The target was a bacterial CopC domain-containing protein.

Target sequence: MPQMKKLLIAAFTASFAFAGQAFAHAHLKSAVPATGGTVKEVPSELDLTFTEGLNLKFSGVTVTGPDKTVVKTGEAMLMKGNTTLMIPVTDKLAAGKYTVEWHVLSTDGHKTNGTYSFTVAP

Starting minibinder sequence: QSEAEEEEEQYERNLEQILEIIRRIREELRRGGSEEAAEQLIRMYRIYYRLLREFREWREENQ

The predicted pose of the binder on its target:
């Protein structure tokens, strides 16, 4: 029996196991503005959509501007079956790169966090 | 309390939160305001009407 076939079966099995573990934690699935994206207009809000439902009380976002100051926002809200965290932007956003730091608690009780950026370029 | 009732209350809370931000900006405008405050108000109304539309669509699906 070829050694190559045994390796492929083992690799497939290991990959399947990792995929199952990924479903236990909330991961950022998409954002508006997009992660790494550029927008011409100041967004009215940030939308962060996750792979799992969230507990709002222990979830949040901090937005930092290109001058490293914290951007003023309204309180976060849950939307779309508790998988989307929406953050109203209540500050003026100058041109530049913005850093979004997020932390969330999934309804399954797992904490995750991450960081991404977007750019405002009128 | 059912899941539908909890979701309806979440929509209502979200709308109230946006309306509170709007009230504060409108008060700022009454006290002398700025072009920046007026632009912020337009953006918050955009969110408010989007949430209203989403709530209406949700209610149609959850008759």
């Amino acid at each position: 029996m070829p050694q190559m076939k045994k390796l492929l079966i083992a690799a497939f099995t290991a990959s399947f196991a990792f995929a199952g573990q990924a479903f236990a934690h909330a991961h950022l699935k998409s954002a508006v503005p997009a992660t790494g994206g550029t927008v011409k207009e100041v967004p009215s809000e940030l939308d962060l959509t996750f792979t799992e439902g969230l507990n709002l009380k222990f979830s949040g976002v901090t937005v930092t501007g290109p001058d490293k100051t914290v951007v003023k926002t309204g309180e976060a809200m849950l939307m779309k079956g508790n998988t989307t965290l929406m953050i109203p932007v209540t500050d003026k956003l100058a041109a530049g790169k913005y850093t979004v730091e997020w932390h969330v608690l999934s309804t399954d009780g797992h904490k995750t966090n991450g960081t991404y950026s977007f750019t405002v370029a009128p | 309390q059912s899941e539908a009732e909890e979701e309806e209350e979440q929509y209502e809370r979200n709308l109230e939160q946006i309306l509170e931000i709007i009230r504060r900006i409108r008060e700022e405008l009454r006290r002398g305001g700025s072009e920046e405050a007026a632009e912020q108000l337009i953006r918050m109304y955009r969110i408010y009407y989007r949430l209203l539309r989403e709530f209406r669509e949700w209610r149609e699906e959850n008759q």

All structures, and all gains or losses in binding, were computed rather than measured.

The first candidate carried N14A, made on the starting design as the initial template. N14, in the binder's first helix, lay against target M77 and formed a hydrogen bond to the backbone of target L78. The mutation was predicted to weaken binding greatly and was not kept. The candidate could not be placed reliably on the target. Alanine has no side-chain group capable of hydrogen bonding, so loss of the link to L78 was a likely cause.

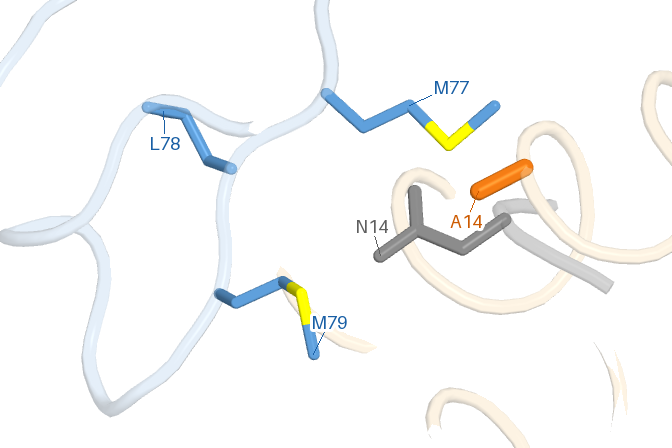
N14A beside target M77, L78 and M79, with the old side chain in gray, the new one in orange and target residues in blue. Each close-up shows one of several predicted models, with close polar atoms joined by dashes; the description keeps to bonds found in a majority of the models.

N14F replaced the same asparagine, with its contacts to target M77 and L78, by an aromatic residue. This candidate was predicted to bind far worse than the template, and its position on the target was uncertain. Phenylalanine often packs well against methionine, but a larger nonpolar surface apparently could not substitute for a compact amide that bonded to the target backbone.

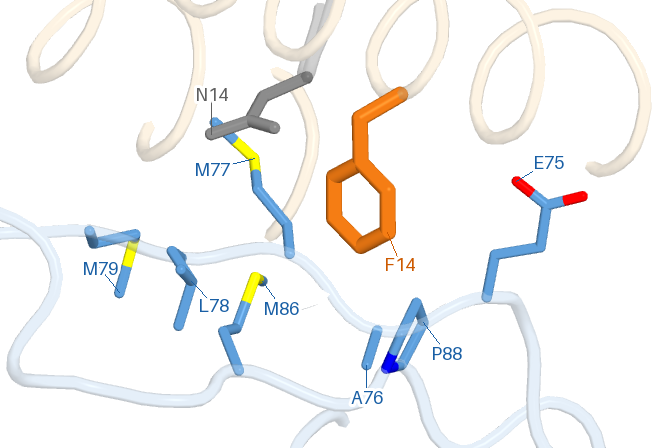
N14F with nearby target residues, including M77, L78 and M79.

Q17F/R50K altered both helices. In the template, Q17 of the first helix rested on target M77, while R50 of the second formed a salt bridge with target E45. Together the mutations were predicted to diminish binding, and both were set aside. No dependable model of the complex emerged. Lysine preserves the positive charge with less reach than arginine, and phenylalanine removes a polar group, but their effects could not be separated.

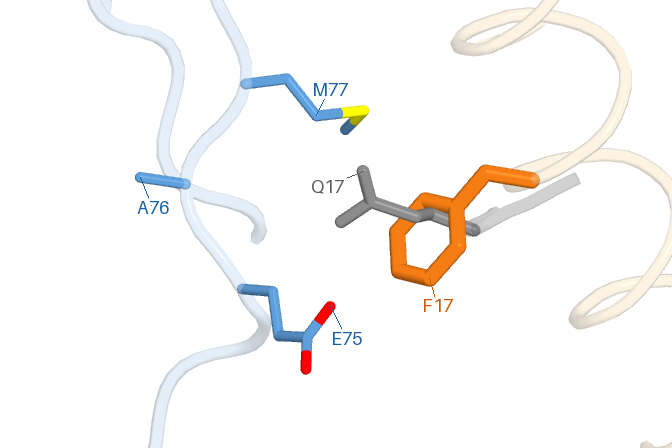
Q17F alongside target E75, A76 and M77.

I47Y was made in the second helix, where isoleucine sat against target S44, E45 and P88. Binding was predicted to weaken, so the template stood. The modelling gave no trustworthy arrangement from which to read new contacts. One plausible explanation was that the long, rigid tyrosine side chain needed more room than this part of the interface offered.

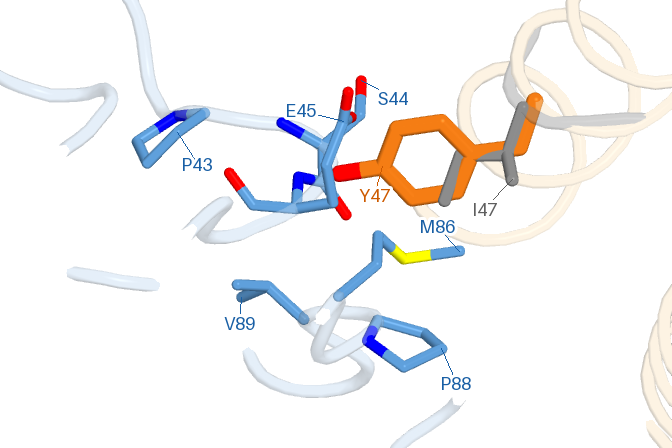
I47Y superimposed on the template's pose, near target S44, E45, M86 and P88.

The next candidate, G32S, changed a glycine of the first helix that had no persistent contact with the target. It was predicted to bind better and became the template. Serine made no lasting contact either, so the interface did not explain the gain. Replacing a flexible glycine may have steadied the binder's own fold.

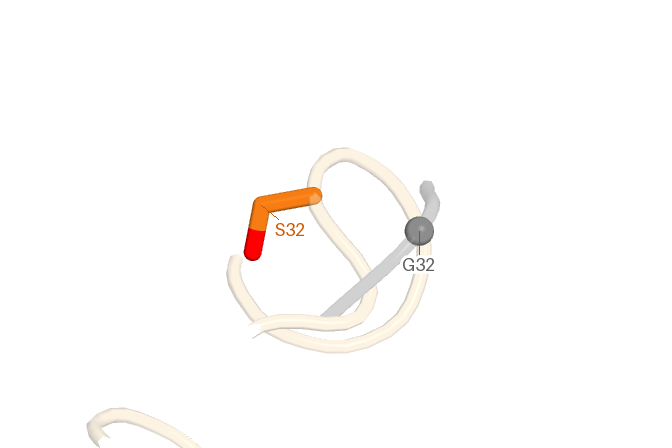
G32S on the binder, with no target residue near enough to be shown.

Q10F was then introduced into the first helix, at a glutamine that leaned on target L78 in the new template. It was predicted to diminish binding sharply and was discarded. The candidate had no well-defined binding mode. Although a neighbouring leucine might seem to invite a hydrophobic partner, the result suggested that this site suited a flexible polar side chain better than a bulky ring.

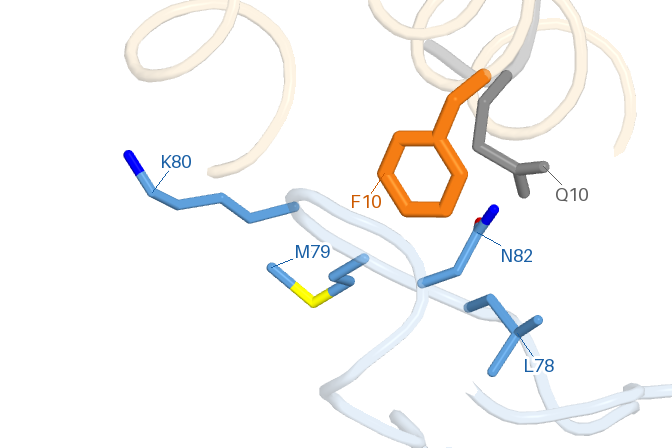
Q10F near target L78, M79, K80 and N82.

I47V shortened the isoleucine that contacted target S44, E45 and P88 by one carbon. This mutation was predicted to strengthen binding and joined G32S in the template. Valine retained S44 and E45 and touched target M86 in place of P88. Binder R50 gained a salt bridge with target D47 and packing against target M79, although binder E36 came close to the similarly charged target D91. Taken with the tyrosine result, this suggested that a smaller side chain let the second helix settle more favorably against the target's strands.

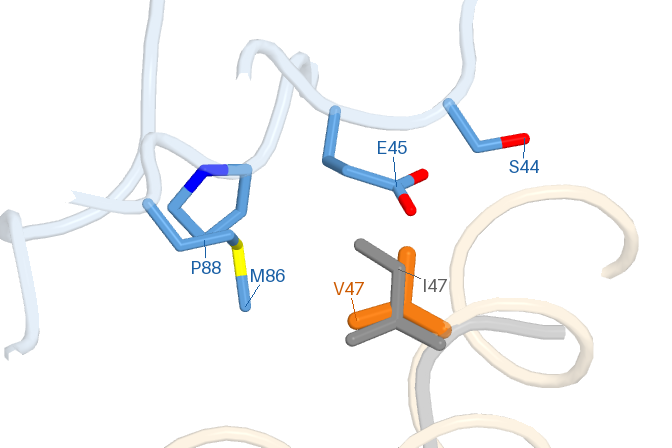
I47V among target S44, E45, M86 and P88.

In M44L, leucine replaced a methionine of the second helix that lay on target P88. The candidate was predicted to bind much worse, and methionine was retained. Leucine touched target T90 instead, and binder I21 also lost its contact with P88. The proline was thus deprived of two nonpolar partners, perhaps because branched leucine could not follow the path of the longer, more flexible methionine.

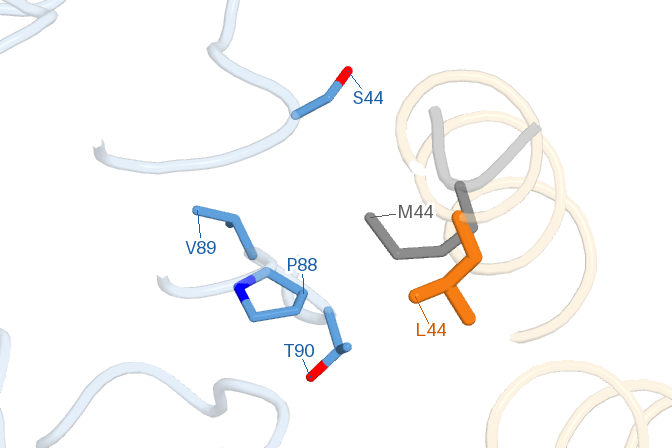
M44L with target S44, P88, V89 and T90.

Q17K/Q40A exchanged two glutamines. In the template, Q17 touched target M77 and hydrogen-bonded to the backbone of target E75, while Q40, in the second helix, rested on target T90 and bonded to its backbone. The pair was predicted to boost binding, and both mutations were carried forward. K17 kept the M77 contact, lay along E75 in a salt bridge, and bonded to the backbone of target A76, whereas A40 only grazed T90. Elsewhere, binder E54 gained a salt bridge with target K80, and binder E36 no longer sat close to the like charge of target D91. Lysine seemed well matched to a site offering both nonpolar surface and an acidic group, but neither mutation was tested alone, so the gain could be assigned only to the pair.

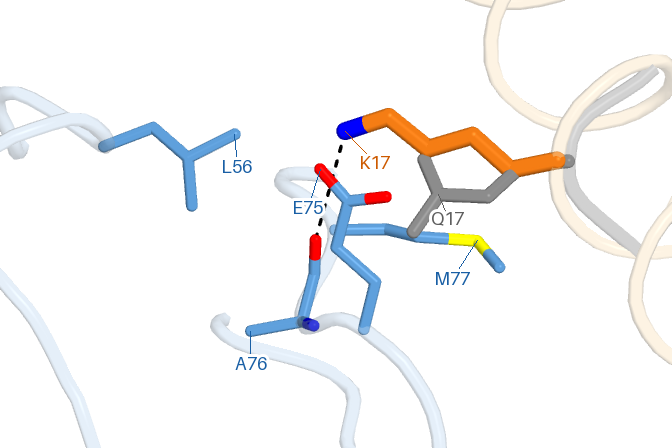
Q17K beside target L56, E75, A76 and M77.

E27R reversed the charge of a first-helix residue that did not consistently touch the target. It was predicted to leave binding essentially unchanged and was not adopted. Arginine likewise found no regular partner, although binder Q10 picked up a contact with target L78. Charge at this position appeared to matter little.

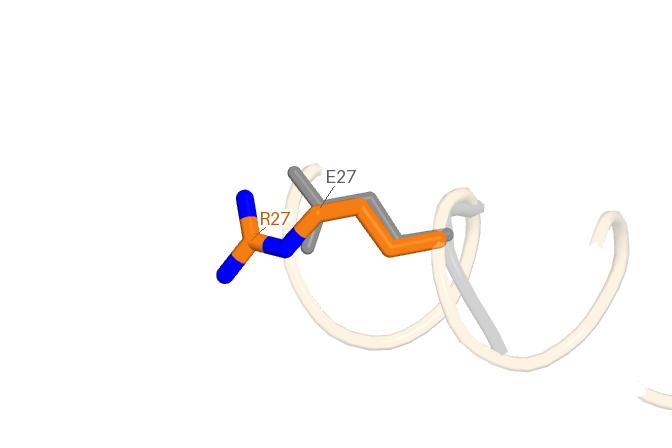
E27R on the binder, with no target residue within drawing range.

N14S placed a small polar residue where asparagine contacted target M77 and bonded to the backbone of target L78. Binding was predicted to weaken severely, and the template was kept. Serine still touched M77, but the hydrogen bond was absent, and binder E54 traded its salt bridge with target K80 for packing against target M79. The shorter side chain probably could not reach the backbone. As with alanine and phenylalanine, the result pointed to a need for asparagine's particular length and bonding geometry.

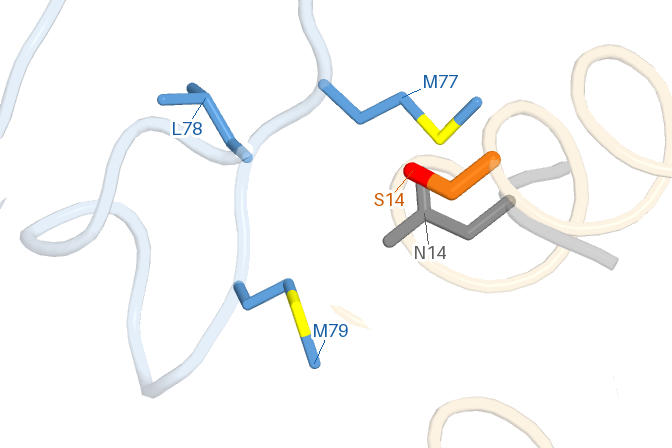
N14S next to target M77, L78 and M79.

N14W/K17M changed two residues that shared target M77 as a partner. N14 also bonded to the target backbone at L78, while K17 did so at A76 and paired with target E75. The candidate was predicted to bind far worse and was dropped. No reliable complex was obtained. The mutations removed both an amide and a positive charge, and the earlier results at position 14 suggested that losing asparagine could have sufficed, leaving the effect of K17M unknown.

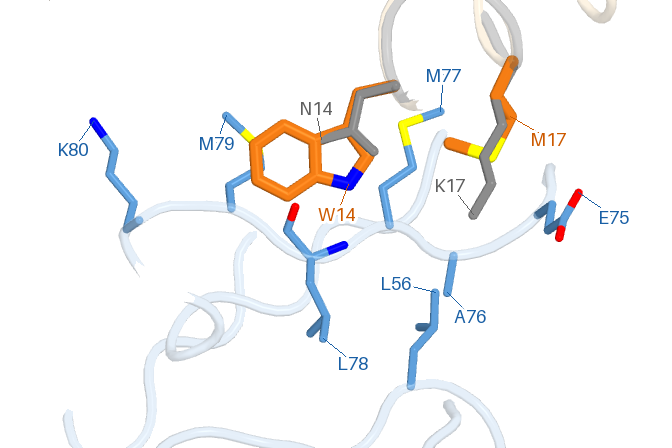
N14W/K17M overlaid on the template's pose, with target residues including E75, A76, M77 and L78.

R50L replaced the arginine that now formed salt bridges with target E45 and D47 and lay against target M79. The mutation was predicted to diminish binding greatly and was not retained. The binder's placement was too uncertain to assign contacts. Leucine could in principle pack against methionine, but it offered nothing to the two carboxylates, which probably accounted for the loss.

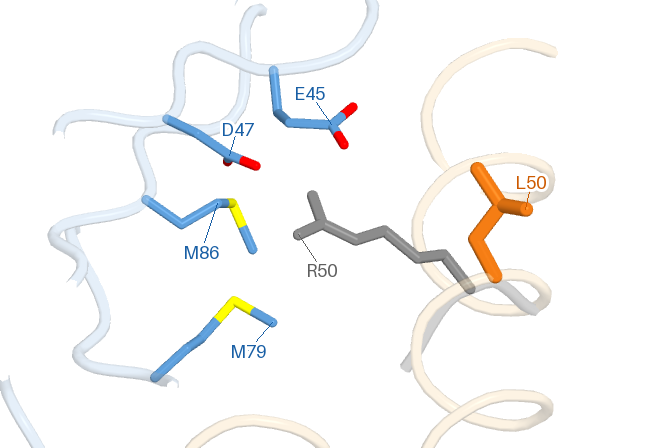
R50L mapped onto the template's pose, facing target E45, D47, M79 and M86.

One helical turn away, R46Q changed an arginine that only brushed target S44. This candidate was predicted to bind worse, leaving the template as it was. Glutamine formed a hydrogen bond to S44, but binder R50 lost its packing against target M79, and binder L51 lost contact with target M86. The added bond apparently did not repay the poorer packing further along the helix.

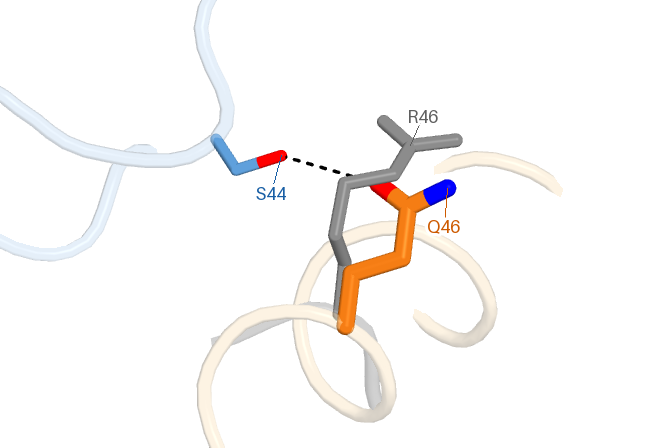
R46Q beside target S44.

I42T/N62H combined two mutations in the second helix, at residues that had no sustained contact with the target. The combination was predicted to weaken binding markedly, and neither was kept. The candidate lacked a convincing bound arrangement, and the template's contacts offered no explanation. Threonine may have disturbed the helix or its packing within the binder, but a contribution from N62H could not be excluded.

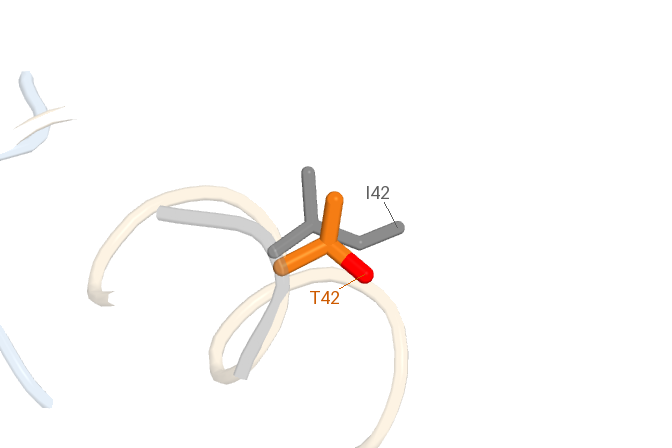
I42T placed on the template's pose, with no target residue close enough to appear.

With R50H, histidine took the place of the arginine that engaged target E45, D47 and M79. The candidate was predicted to bind much worse, so arginine remained. Its orientation on the target could not be established. Histidine is shorter and mostly uncharged at neutral pH. Together with the leucine result, and consistent with the double mutant containing lysine, this suggested that the two acids were best served by arginine's long reach and broad charged group.

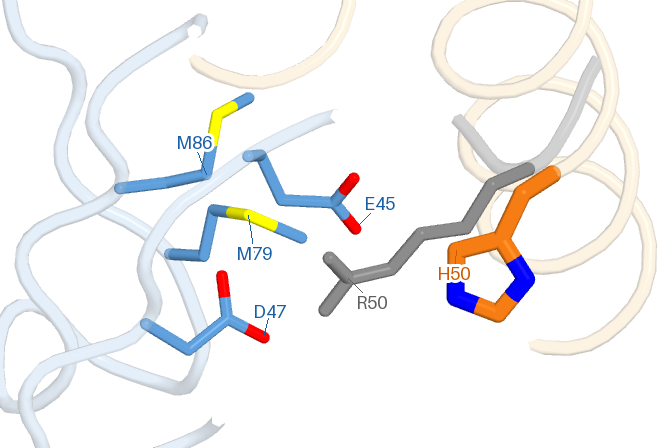
R50H superimposed on the template's pose, near target E45, D47, M79 and M86.

Q10E converted an amide to an acid of similar size, at a glutamine that hydrogen-bonded to target N82 in the current template. It was predicted to diminish binding and was not adopted. Glutamate lost that bond and made only glancing contact with target L56 and L78. Binder M44 gained a contact with target T90, but the salt bridge between binder E54 and target K80 disappeared. Neither glutamate nor phenylalanine can donate a side-chain hydrogen bond as glutamine can, which may explain why both fared worse here.

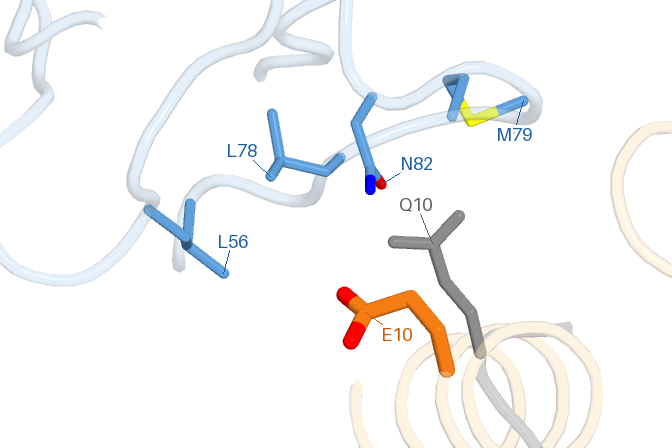
Q10E with target L56, L78, M79 and N82.

The best design overall carried G32S/I47V/Q17K/Q40A. It was predicted to bind far better than the starting design, and its interface was modelled with confidence.

Final sequence: QSEAEEEEEQYERNLEKILEIIRRIREELRRSGSEEAAEALIRMYRVYYRLLREFREWREENQ

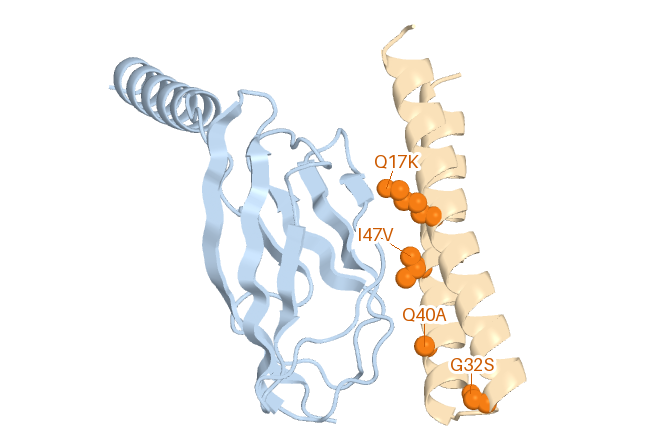
The whole final complex, with the target in pale blue, the binder in pale orange and side chains that differ from the start as orange spheres.

The predictions favored a binder that covered the target's M77, M79, M86 and P88 and surrounded this nonpolar surface with well-placed polar contacts. On the first helix, they called for asparagine at position 14 to bond to the backbone of target L78, and a neutral amide at position 10 near target N82. They also favored lysine at position 17, facing target E75, at least when accompanied by alanine at position 40.

On the second helix, the preferred residues were arginine at position 50, spanning target E45 and D47, a small hydrophobic valine at position 47, and methionine at position 44, which shared target P88 with binder I21. The final model also placed binder L51 against target M79 and M86, binder R43 on the backbone of target V89 and D91, and binder E54 opposite target K80, although these three positions were never varied. Away from the interface, serine was favored over glycine at position 32.

The predictions argued against aromatic residues at binder positions 10, 14 and 47, an acid at position 10, and removal of the charge at position 46 or 50. They also gave reason for caution with seemingly mild changes, since N14S, M44L and the noncontacting pair I42T/N62H were each predicted to weaken binding greatly.